Target, a phosphoesterase from Weissella: MTVEYFEFYRGNMTTGFDYFYGKQTQQGAFILGTPKQMHLEPLDITDEKLIFDKQKPEPSLAKYNGLVRPMAFQWEPLTEHLLDEVRAWNLNYQGNVGSENEEWGLRLKQTESEHELRVWGLNDYPSNFEDVYQWLKTLTTGHL

Starting minibinder, 63 residues: DEEEEELEEELRRLRRRFNRFLRRALSRNGVQSLRDPDSPDYKRYRSYRREFLRFRRRRRRRR

Co-folded model of the target and the binder:
């Protein structure tokens, strides 16, 4: 069973969101990371048109702090690790609404599954959350 | 400066409105309503995201 795509984000409305999106394509796999998503909604980032057209360089992609990487032969071990870390997560982590609110979300689709795994959190987290977040952040930093 | 204070006040008002909305939506319908495209809560949540985005853009441009 393989992961087709995943989407993970973390942040707040005041300062913006860190965003990670990965997908397996015919040209290979890639992961896009952005620490601040100022002009895109999550759905905009998952638009394959935006990702697929990176062969025609667009100035807007140069604004991303992260990296679009083809990862064709490493995709399976990487996404199996991610899945192992998140498969036991609850679907919701609903903490109390405060004066400041941090929200986060995961979407992950396996090729043979009919259902996308969807997790959403507000001010509450699974115990391994920070490890997963830092792993994704490290993965998307400093590589072309 | 007075422009920075005005932006801070605007942000505080926007956050208060959003926090009231969140509390009401989560209490009444749960978090899934914020993710369901057919839900009025989803539409309102998206509207707040755009409002905060406009604010963040204005803040960046003041440099």
């Amino acid at each position: 069973m393989t992961v087709e795509y995943f989407e993970f984000y973390r942040g707040n409305m005041t300062t913006g969101f860190d965003y990670f999106y990965g997908k397996q394509t015919q040209q290979g796999a890639f992961i896009l990371g952005t620490p601040k998503q100022m002009h895109l909604e999550p759905l905009d980032i998952t638009d394959e048109k935006l990702i697929f057209d990176k062969q025609k360089p667009e100035p807007s992609l140069a604004k991303y702090n992260g990296l679009v990487r083809p990862m064709a032969f490493q995709w399976e071990p990487l996404t199996e690790h991610l899945l192992d870390e998140v498969r036991a997560w609850n679907l919701n982590y609903q903490g109390n609404v405060g004066s400041e609110n941090e929200e986060w979300g995961l979407r992950l689709k396996q090729t043979e599954s009919e259902h996308e795994l969807r997790v959403w959190g507000l001010n509450d987290y699974p115990s391994n959350f920070e490890d997963v977040y830092q792993w994704l952040k490290t993965l998307t930093t400093g590589h072309l | 400066d007075e422009e920075e204070e005005e932006l801070e006040e605007e942000l505080r008002r926007l956050r208060r409105r959003f926090n009231r909305f969140l509390r009401r939506a989560l209490s009444r319908n749960g978090v899934q309503s914020l993710r369901d495209p057919d839900s009025p809560d989803y539409k309102r949540y998206r509207s707040y995201r755009r409002e905060f985005l406009r604010f963040r853009r204005r803040r960046r441009r003041r440099r």

The target's site was built from strands carrying Asn92, Gln94, Glu103, Trp120 and Leu122, and loops carrying Met13, His39 and Val97. All three binder helices touched it. Every structure and binding outcome here was predicted, and none was measured. Each mutant was compared with the reference, the best design up to that point.

## Mutant 1

In binder helix 2, valine 31 went to leucine and glutamine 32 to asparagine. Val31 had rested against the target's Asn92 and Trp120, while Gln32 had no steady partner. The pair scored above the starting design and became the reference. Leu31 also reached target Gly121 and made a backbone hydrogen bond to Gln94, and Asn32 hydrogen-bonded to Asn92. Helix 2 probably sat more snugly on the strands.

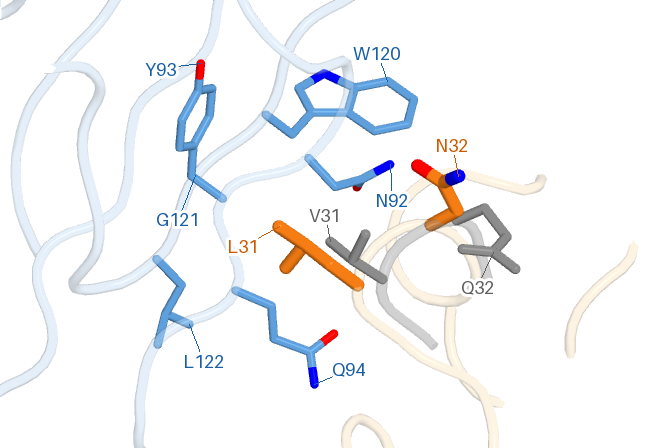
Valine 31 to leucine and glutamine 32 to asparagine near Asn92 and Trp120, with old side chains gray, new ones orange and target residues blue. Throughout, dashed lines are the polar contacts of just the one model drawn; the description keeps to bonds found in a majority of the models.

## Mutant 2

The mutations were leucine 22 to isoleucine, in helix 1, and tyrosine 45 to methionine, in helix 3. Leu22 had touched target Val97, Asn101 and Leu122; Tyr45 had touched Met13 and Leu43 and hydrogen-bonded to Glu103. Predicted binding was far weaker. Ile22 kept only Val97 and Met45 only Met13, so poorer packing, the missing hydrogen bond or both could have been responsible.

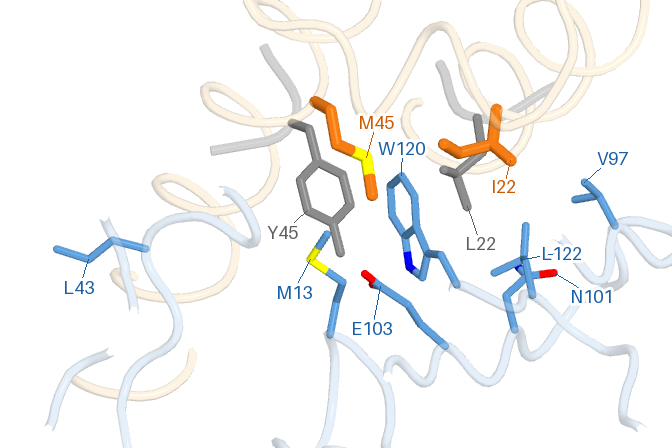
Leucine 22 to isoleucine and tyrosine 45 to methionine, with target Met13, Val97 and Glu103.

## Mutant 3

Leucine 26, in helix 1 against target Gln94 and Leu122, went to alanine. Arginine 49, in helix 3 by target Met13 and salt-bridged to Glu41, went to leucine. Predicted affinity was much lower. Ala26 appeared too short to reach the target, and Leu49 still lay on Met13 but could not form the salt bridge.

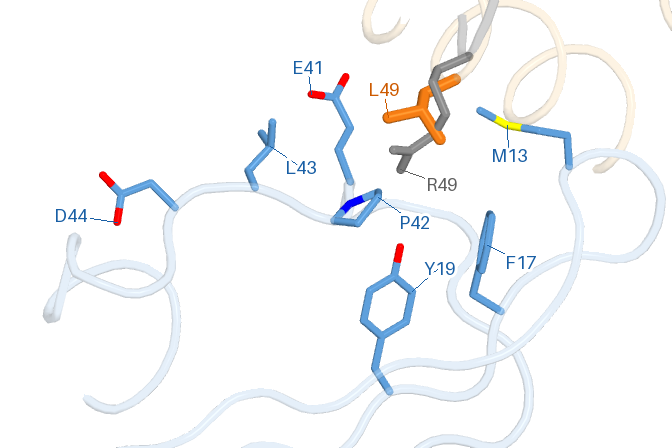
Arginine 49 to leucine, with target Met13, Phe17 and Glu41.

## Mutant 4

Late in helix 3, arginine 56 became leucine and arginine 57 became alanine. Arg56 had bonded to the target's Met13 backbone, His39 and Glu41; Arg57 had grazed His39. The change was predicted to be harmless, though no improvement, and the reference stayed. Leu56 touched only target Met38 and Ala57 had no steady contact, suggesting that the arginines' many contacts contributed little.

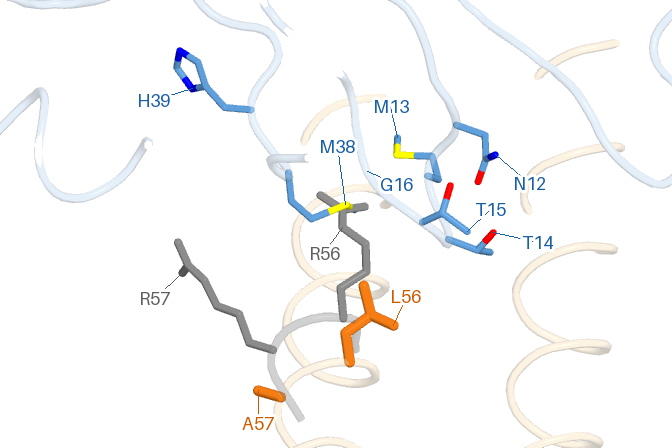
Arginine 56 to leucine and arginine 57 to alanine, with target Met13, Met38 and His39.

## Mutant 5

Tyrosine 45, the partner of target Glu103, went to tryptophan, and leucine 53, beside target Glu41, to phenylalanine. This mutant scored below the reference. Trp45 kept the Glu103 hydrogen bond but lost Leu43, Phe53 shifted to His39, and binder Arg49 lost its salt bridge. The bulkier rings may have disturbed the fit of helix 3.

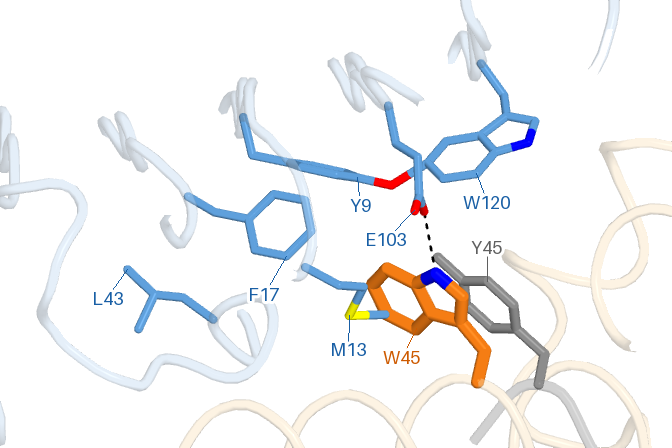
Tyrosine 45 to tryptophan, with target Met13, Leu43 and Glu103.

## Mutant 6

Leucine 26 to glutamate was paired with arginine 57 to tyrosine. Leu26 had covered target Gln94 and Leu122, whereas Arg57 had only brushed His39. The pair was predicted to be very harmful. Tyr57 lay against His39, but Glu26 turned to the backbone of target Val97, and binder Leu22 and Leu31 lost Leu122 and Trp120, respectively. A charge probably suited this nonpolar cluster poorly.

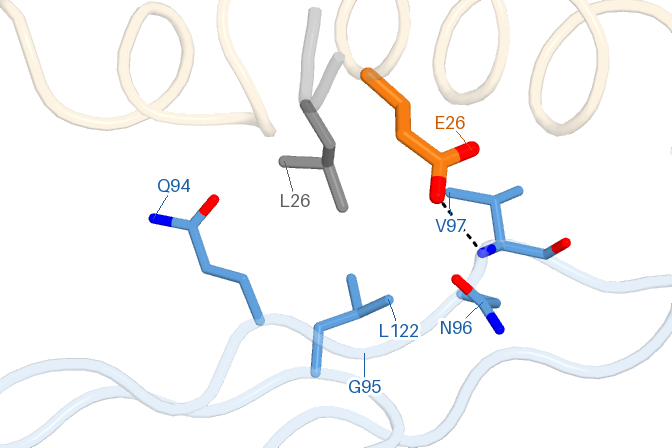
Leucine 26 to glutamate, with target Gln94, Val97 and Leu122.

## Mutant 7

Asparagine 32, which had contacted target Asn92 and Trp120, returned to glutamine, and arginine 59, at the fringe of target Thr14, went to isoleucine. Predicted affinity was about unchanged, and neither mutation was kept. Gln32 touched Asn92 without a hydrogen bond, and Ile59 had no steady partner. This hinted that Leu31 had supplied most of the gain in mutant 1.

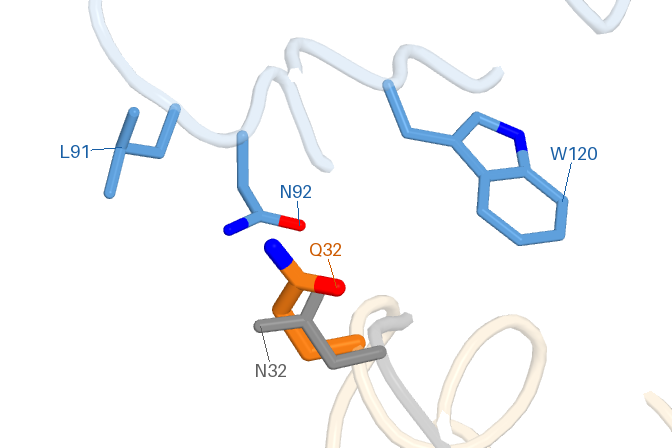
Asparagine 32 to glutamine, with target Asn92 and Trp120.

## Mutant 8

Tyrosine 45 went to arginine and arginine 60 to glutamate. The tyrosine had bridged target Met13 and Glu103; Arg60 had touched His39 and bonded to the Gln37 backbone. The mutant scored level with the reference, which was retained. Glu60 left the interface, while Arg45 lay on Met13 and formed a salt bridge with Glu103. Arginine's long stem and charged tip seemed to do both of tyrosine's jobs.

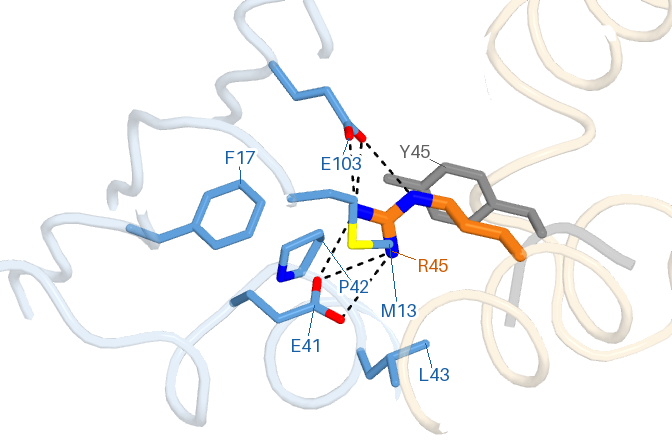
Tyrosine 45 to arginine, with target Met13 and Glu103.

## Mutant 9

Arginine 49 became lysine and phenylalanine 52 became leucine. Both had leaned on target Met13, and Arg49 had paired with Glu41. Predicted binding was much weaker. Both replacements still touched Met13, but Lys49 switched to Glu103 and binder Phe18 lost Met13. The packing around that methionine may have loosened.

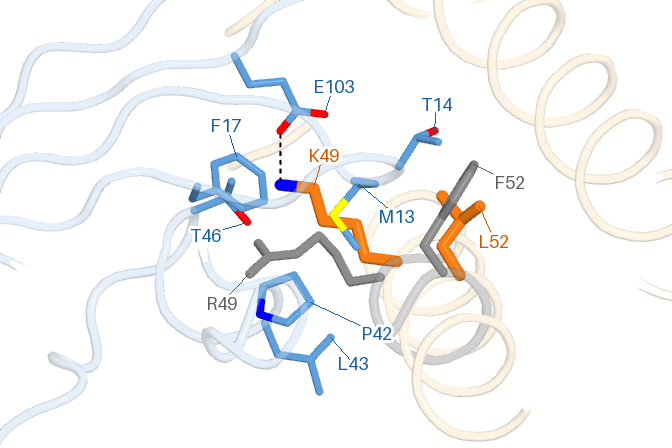
Arginine 49 to lysine and phenylalanine 52 to leucine, with target Met13, Pro42 and Glu103.

## Mutant 10

Arginine 15, in helix 1 and salt-bridged to target Glu100, went to asparagine. So did leucine 31, which had lain across target Asn92, Trp120 and Gly121. The result scored far below the reference. Asn15 traded the salt bridge for a bond to the Ser99 backbone, and Asn31 bonded to Asn92 but lost Gly121. The new hydrogen bonds apparently could not replace the lost charge pair, the nonpolar bulk or both.

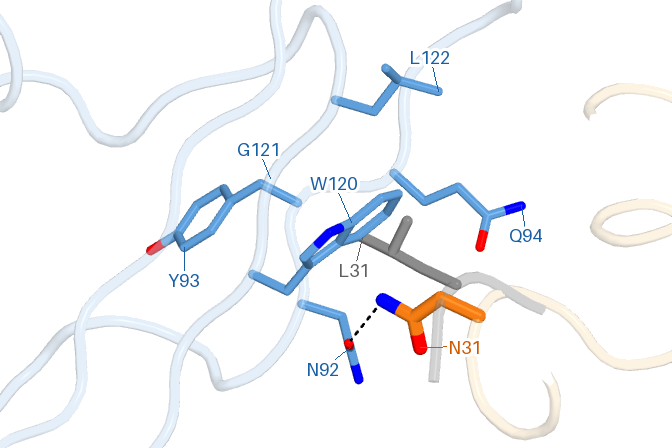
Leucine 31 to asparagine, with target Asn92, Trp120 and Gly121.

## Mutant 11

Leucine 26, on target Gln94 and Leu122, went to phenylalanine, and phenylalanine 52, on target Met13, to leucine. The swap was predicted to be strongly harmful. The binder could not be placed with confidence, so no contacts were available to explain the result.

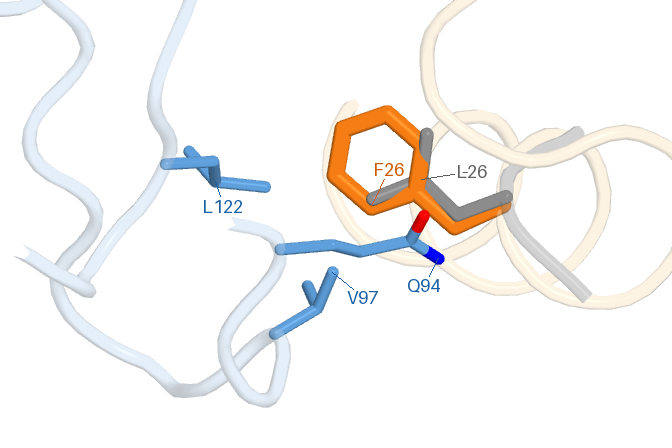
Leucine 26 to phenylalanine, with target Gln94, Val97 and Leu122.

## Mutant 12

The mutations were phenylalanine 18 to tyrosine, in helix 1, and tyrosine 48 to phenylalanine, in helix 3. Phe18 had touched target Met13; Tyr48 had no steady contact. Predicted affinity was higher, and this became the reference. Tyr18 stayed on Met13 and added a hydrogen bond to Glu103, while Phe48 only skimmed Met13. Binder Arg49 exchanged target Glu41 for Tyr19. The new hydroxyl was a plausible source of the gain, though it was not tested alone.

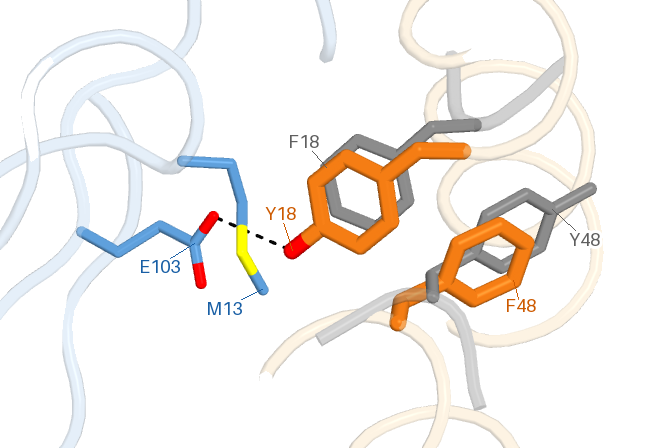
Phenylalanine 18 to tyrosine and tyrosine 48 to phenylalanine, with target Met13 and Glu103.

## Mutant 13

Leucine 26 went to glutamine and arginine 35, in helix 2, to asparagine. Leu26 had touched target Gln94 and Leu122; Arg35 had touched Trp120 and hydrogen-bonded to Tyr9. Predicted binding was far weaker. Gln26 left its predecessor's partners for the Gly95 backbone, and Asn35 kept only Trp120, probably being too short to reach Tyr9.

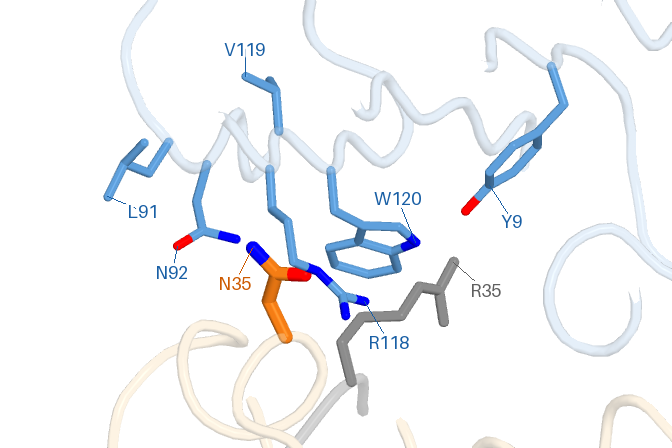
Arginine 35 to asparagine, with target Tyr9 and Trp120.

## Mutant 14

Serine 33, in helix 2 with no steady target contact, became threonine. Tyrosine 45, on target Met13 and bonded to Glu103, became leucine. This scored well below the reference. Thr33 stayed out of contact and Leu45 kept only Met13, making the lost bond to Glu103 the likelier cause.

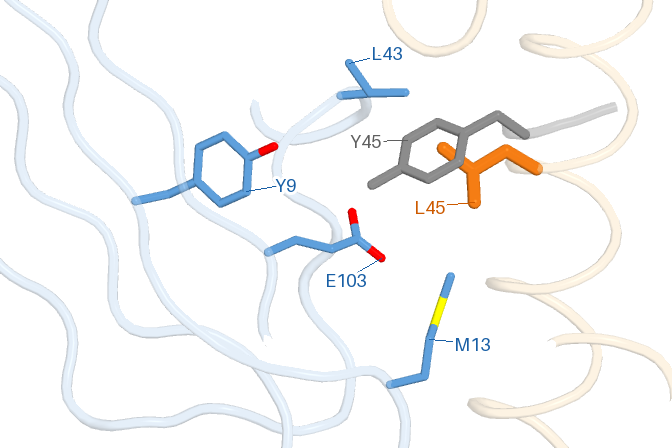
Tyrosine 45 to leucine, with target Met13 and Glu103.

## Mutant 15

Arginine 35 to asparagine was combined with tyrosine 45 to leucine, at positions that had bonded to target Tyr9 and Glu103, respectively. Predicted affinity was far lower. Both hydrogen bonds disappeared and Leu45 hardly reached Met13, so two patches had probably weakened together.

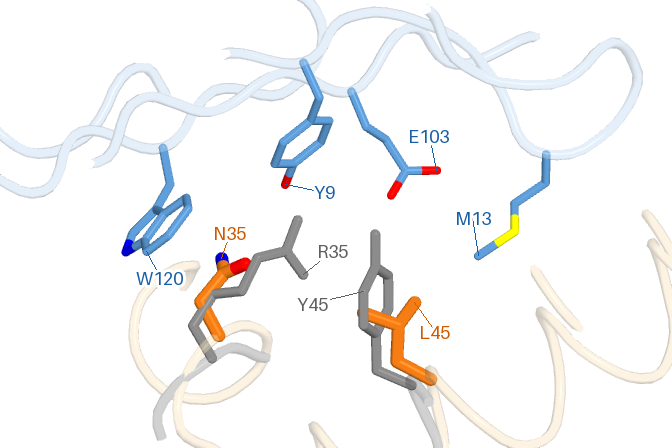
Arginine 35 to asparagine and tyrosine 45 to leucine, with target Tyr9, Met13, Glu103 and Trp120.

## Mutant 16

Leucine 26, next to target Leu122, went to glutamine, and tyrosine 45, between target Met13 and Glu103, to leucine. Together they were predicted to be very harmful. Gln26 bonded to the target backbone at Gly95 and Val97, while Leu45 and binder Tyr18 both lacked bonds to Glu103. A new salt bridge from binder Arg49 to Glu103 apparently did not compensate.

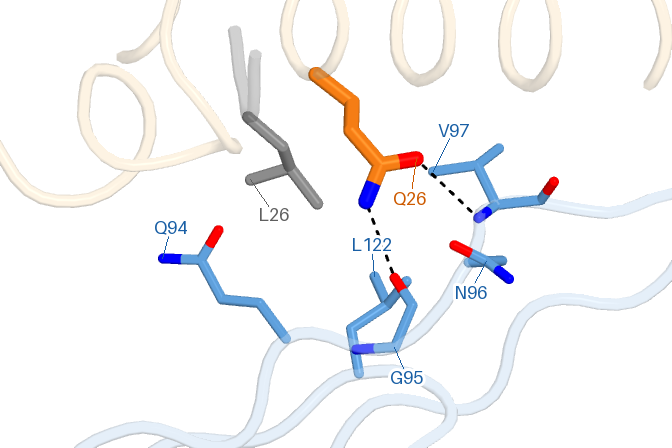
Leucine 26 to glutamine, with target Gly95, Val97 and Leu122.

## Mutant 17

Leucine 26 went to phenylalanine and arginine 35 to glutamine; they had contacted the target's Gln94 and Leu122, and Tyr9 and Trp120, respectively. The mutant scored far below the reference. Phe26 touched Gln94, Val97 and Trp120 but missed Leu122, and Gln35 lost Tyr9. Like every other replacement at position 26, the ring seemed unable to reproduce leucine's fit.

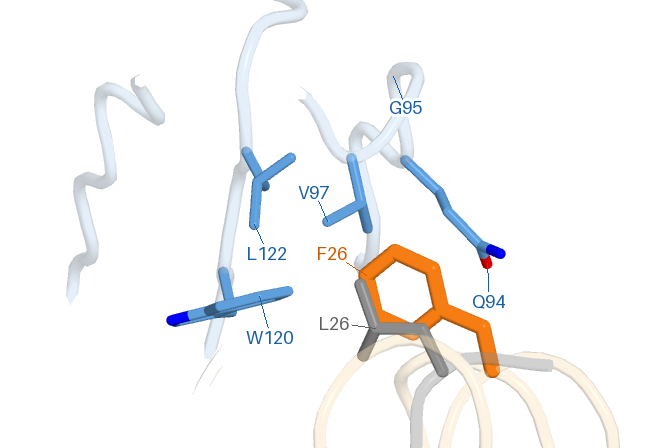
Leucine 26 to phenylalanine, with target Gln94, Val97, Trp120 and Leu122.

## Final design

Mutant 12 was the best overall, with a confidently modelled interface and much stronger predicted binding than the start. It carried Tyr18, Leu31, Asn32 and Phe48.

Final sequence: DEEEEELEEELRRLRRRYNRFLRRALSRNGLNSLRDPDSPDYKRYRSFRREFLRFRRRRRRRR

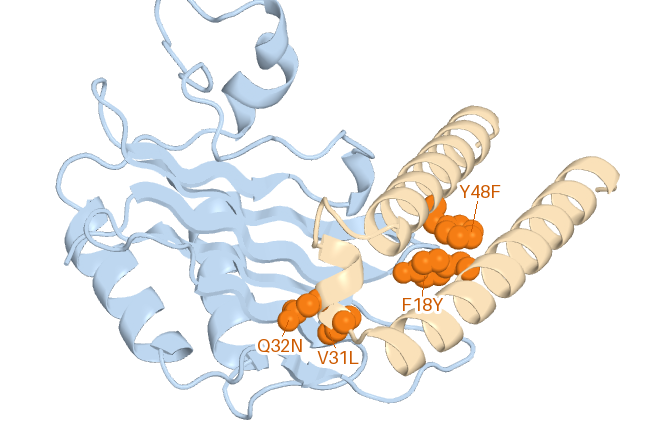
The final complex, with the target pale blue, the binder pale orange and side chains that differ from the start as orange spheres.

## What the target wanted

Mutations always came in pairs, so preferences at single positions remained inferences. Over the target's Gln94, Trp120 and Leu122, the predictions favored leucine at binder positions 26 and 31, and probably 22. Every mutant with a smaller, polar, charged or aromatic residue at 26 scored far lower.

At target Met13 and Glu103, they favored side chains that both packed and donated a hydrogen bond: tyrosine at binder position 18, and tyrosine or arginine at 45. They also favored keeping the binder's Arg15, Arg35, Arg49 and Phe52, though on less direct evidence. Binder positions 32, 56, 57, 59 and 60 tolerated at least one substitution.

The changes to avoid, by these predictions, were purely nonpolar residues at 45, extra bulk at 45 and 53 together, and trading leucine packing for new hydrogen bonds.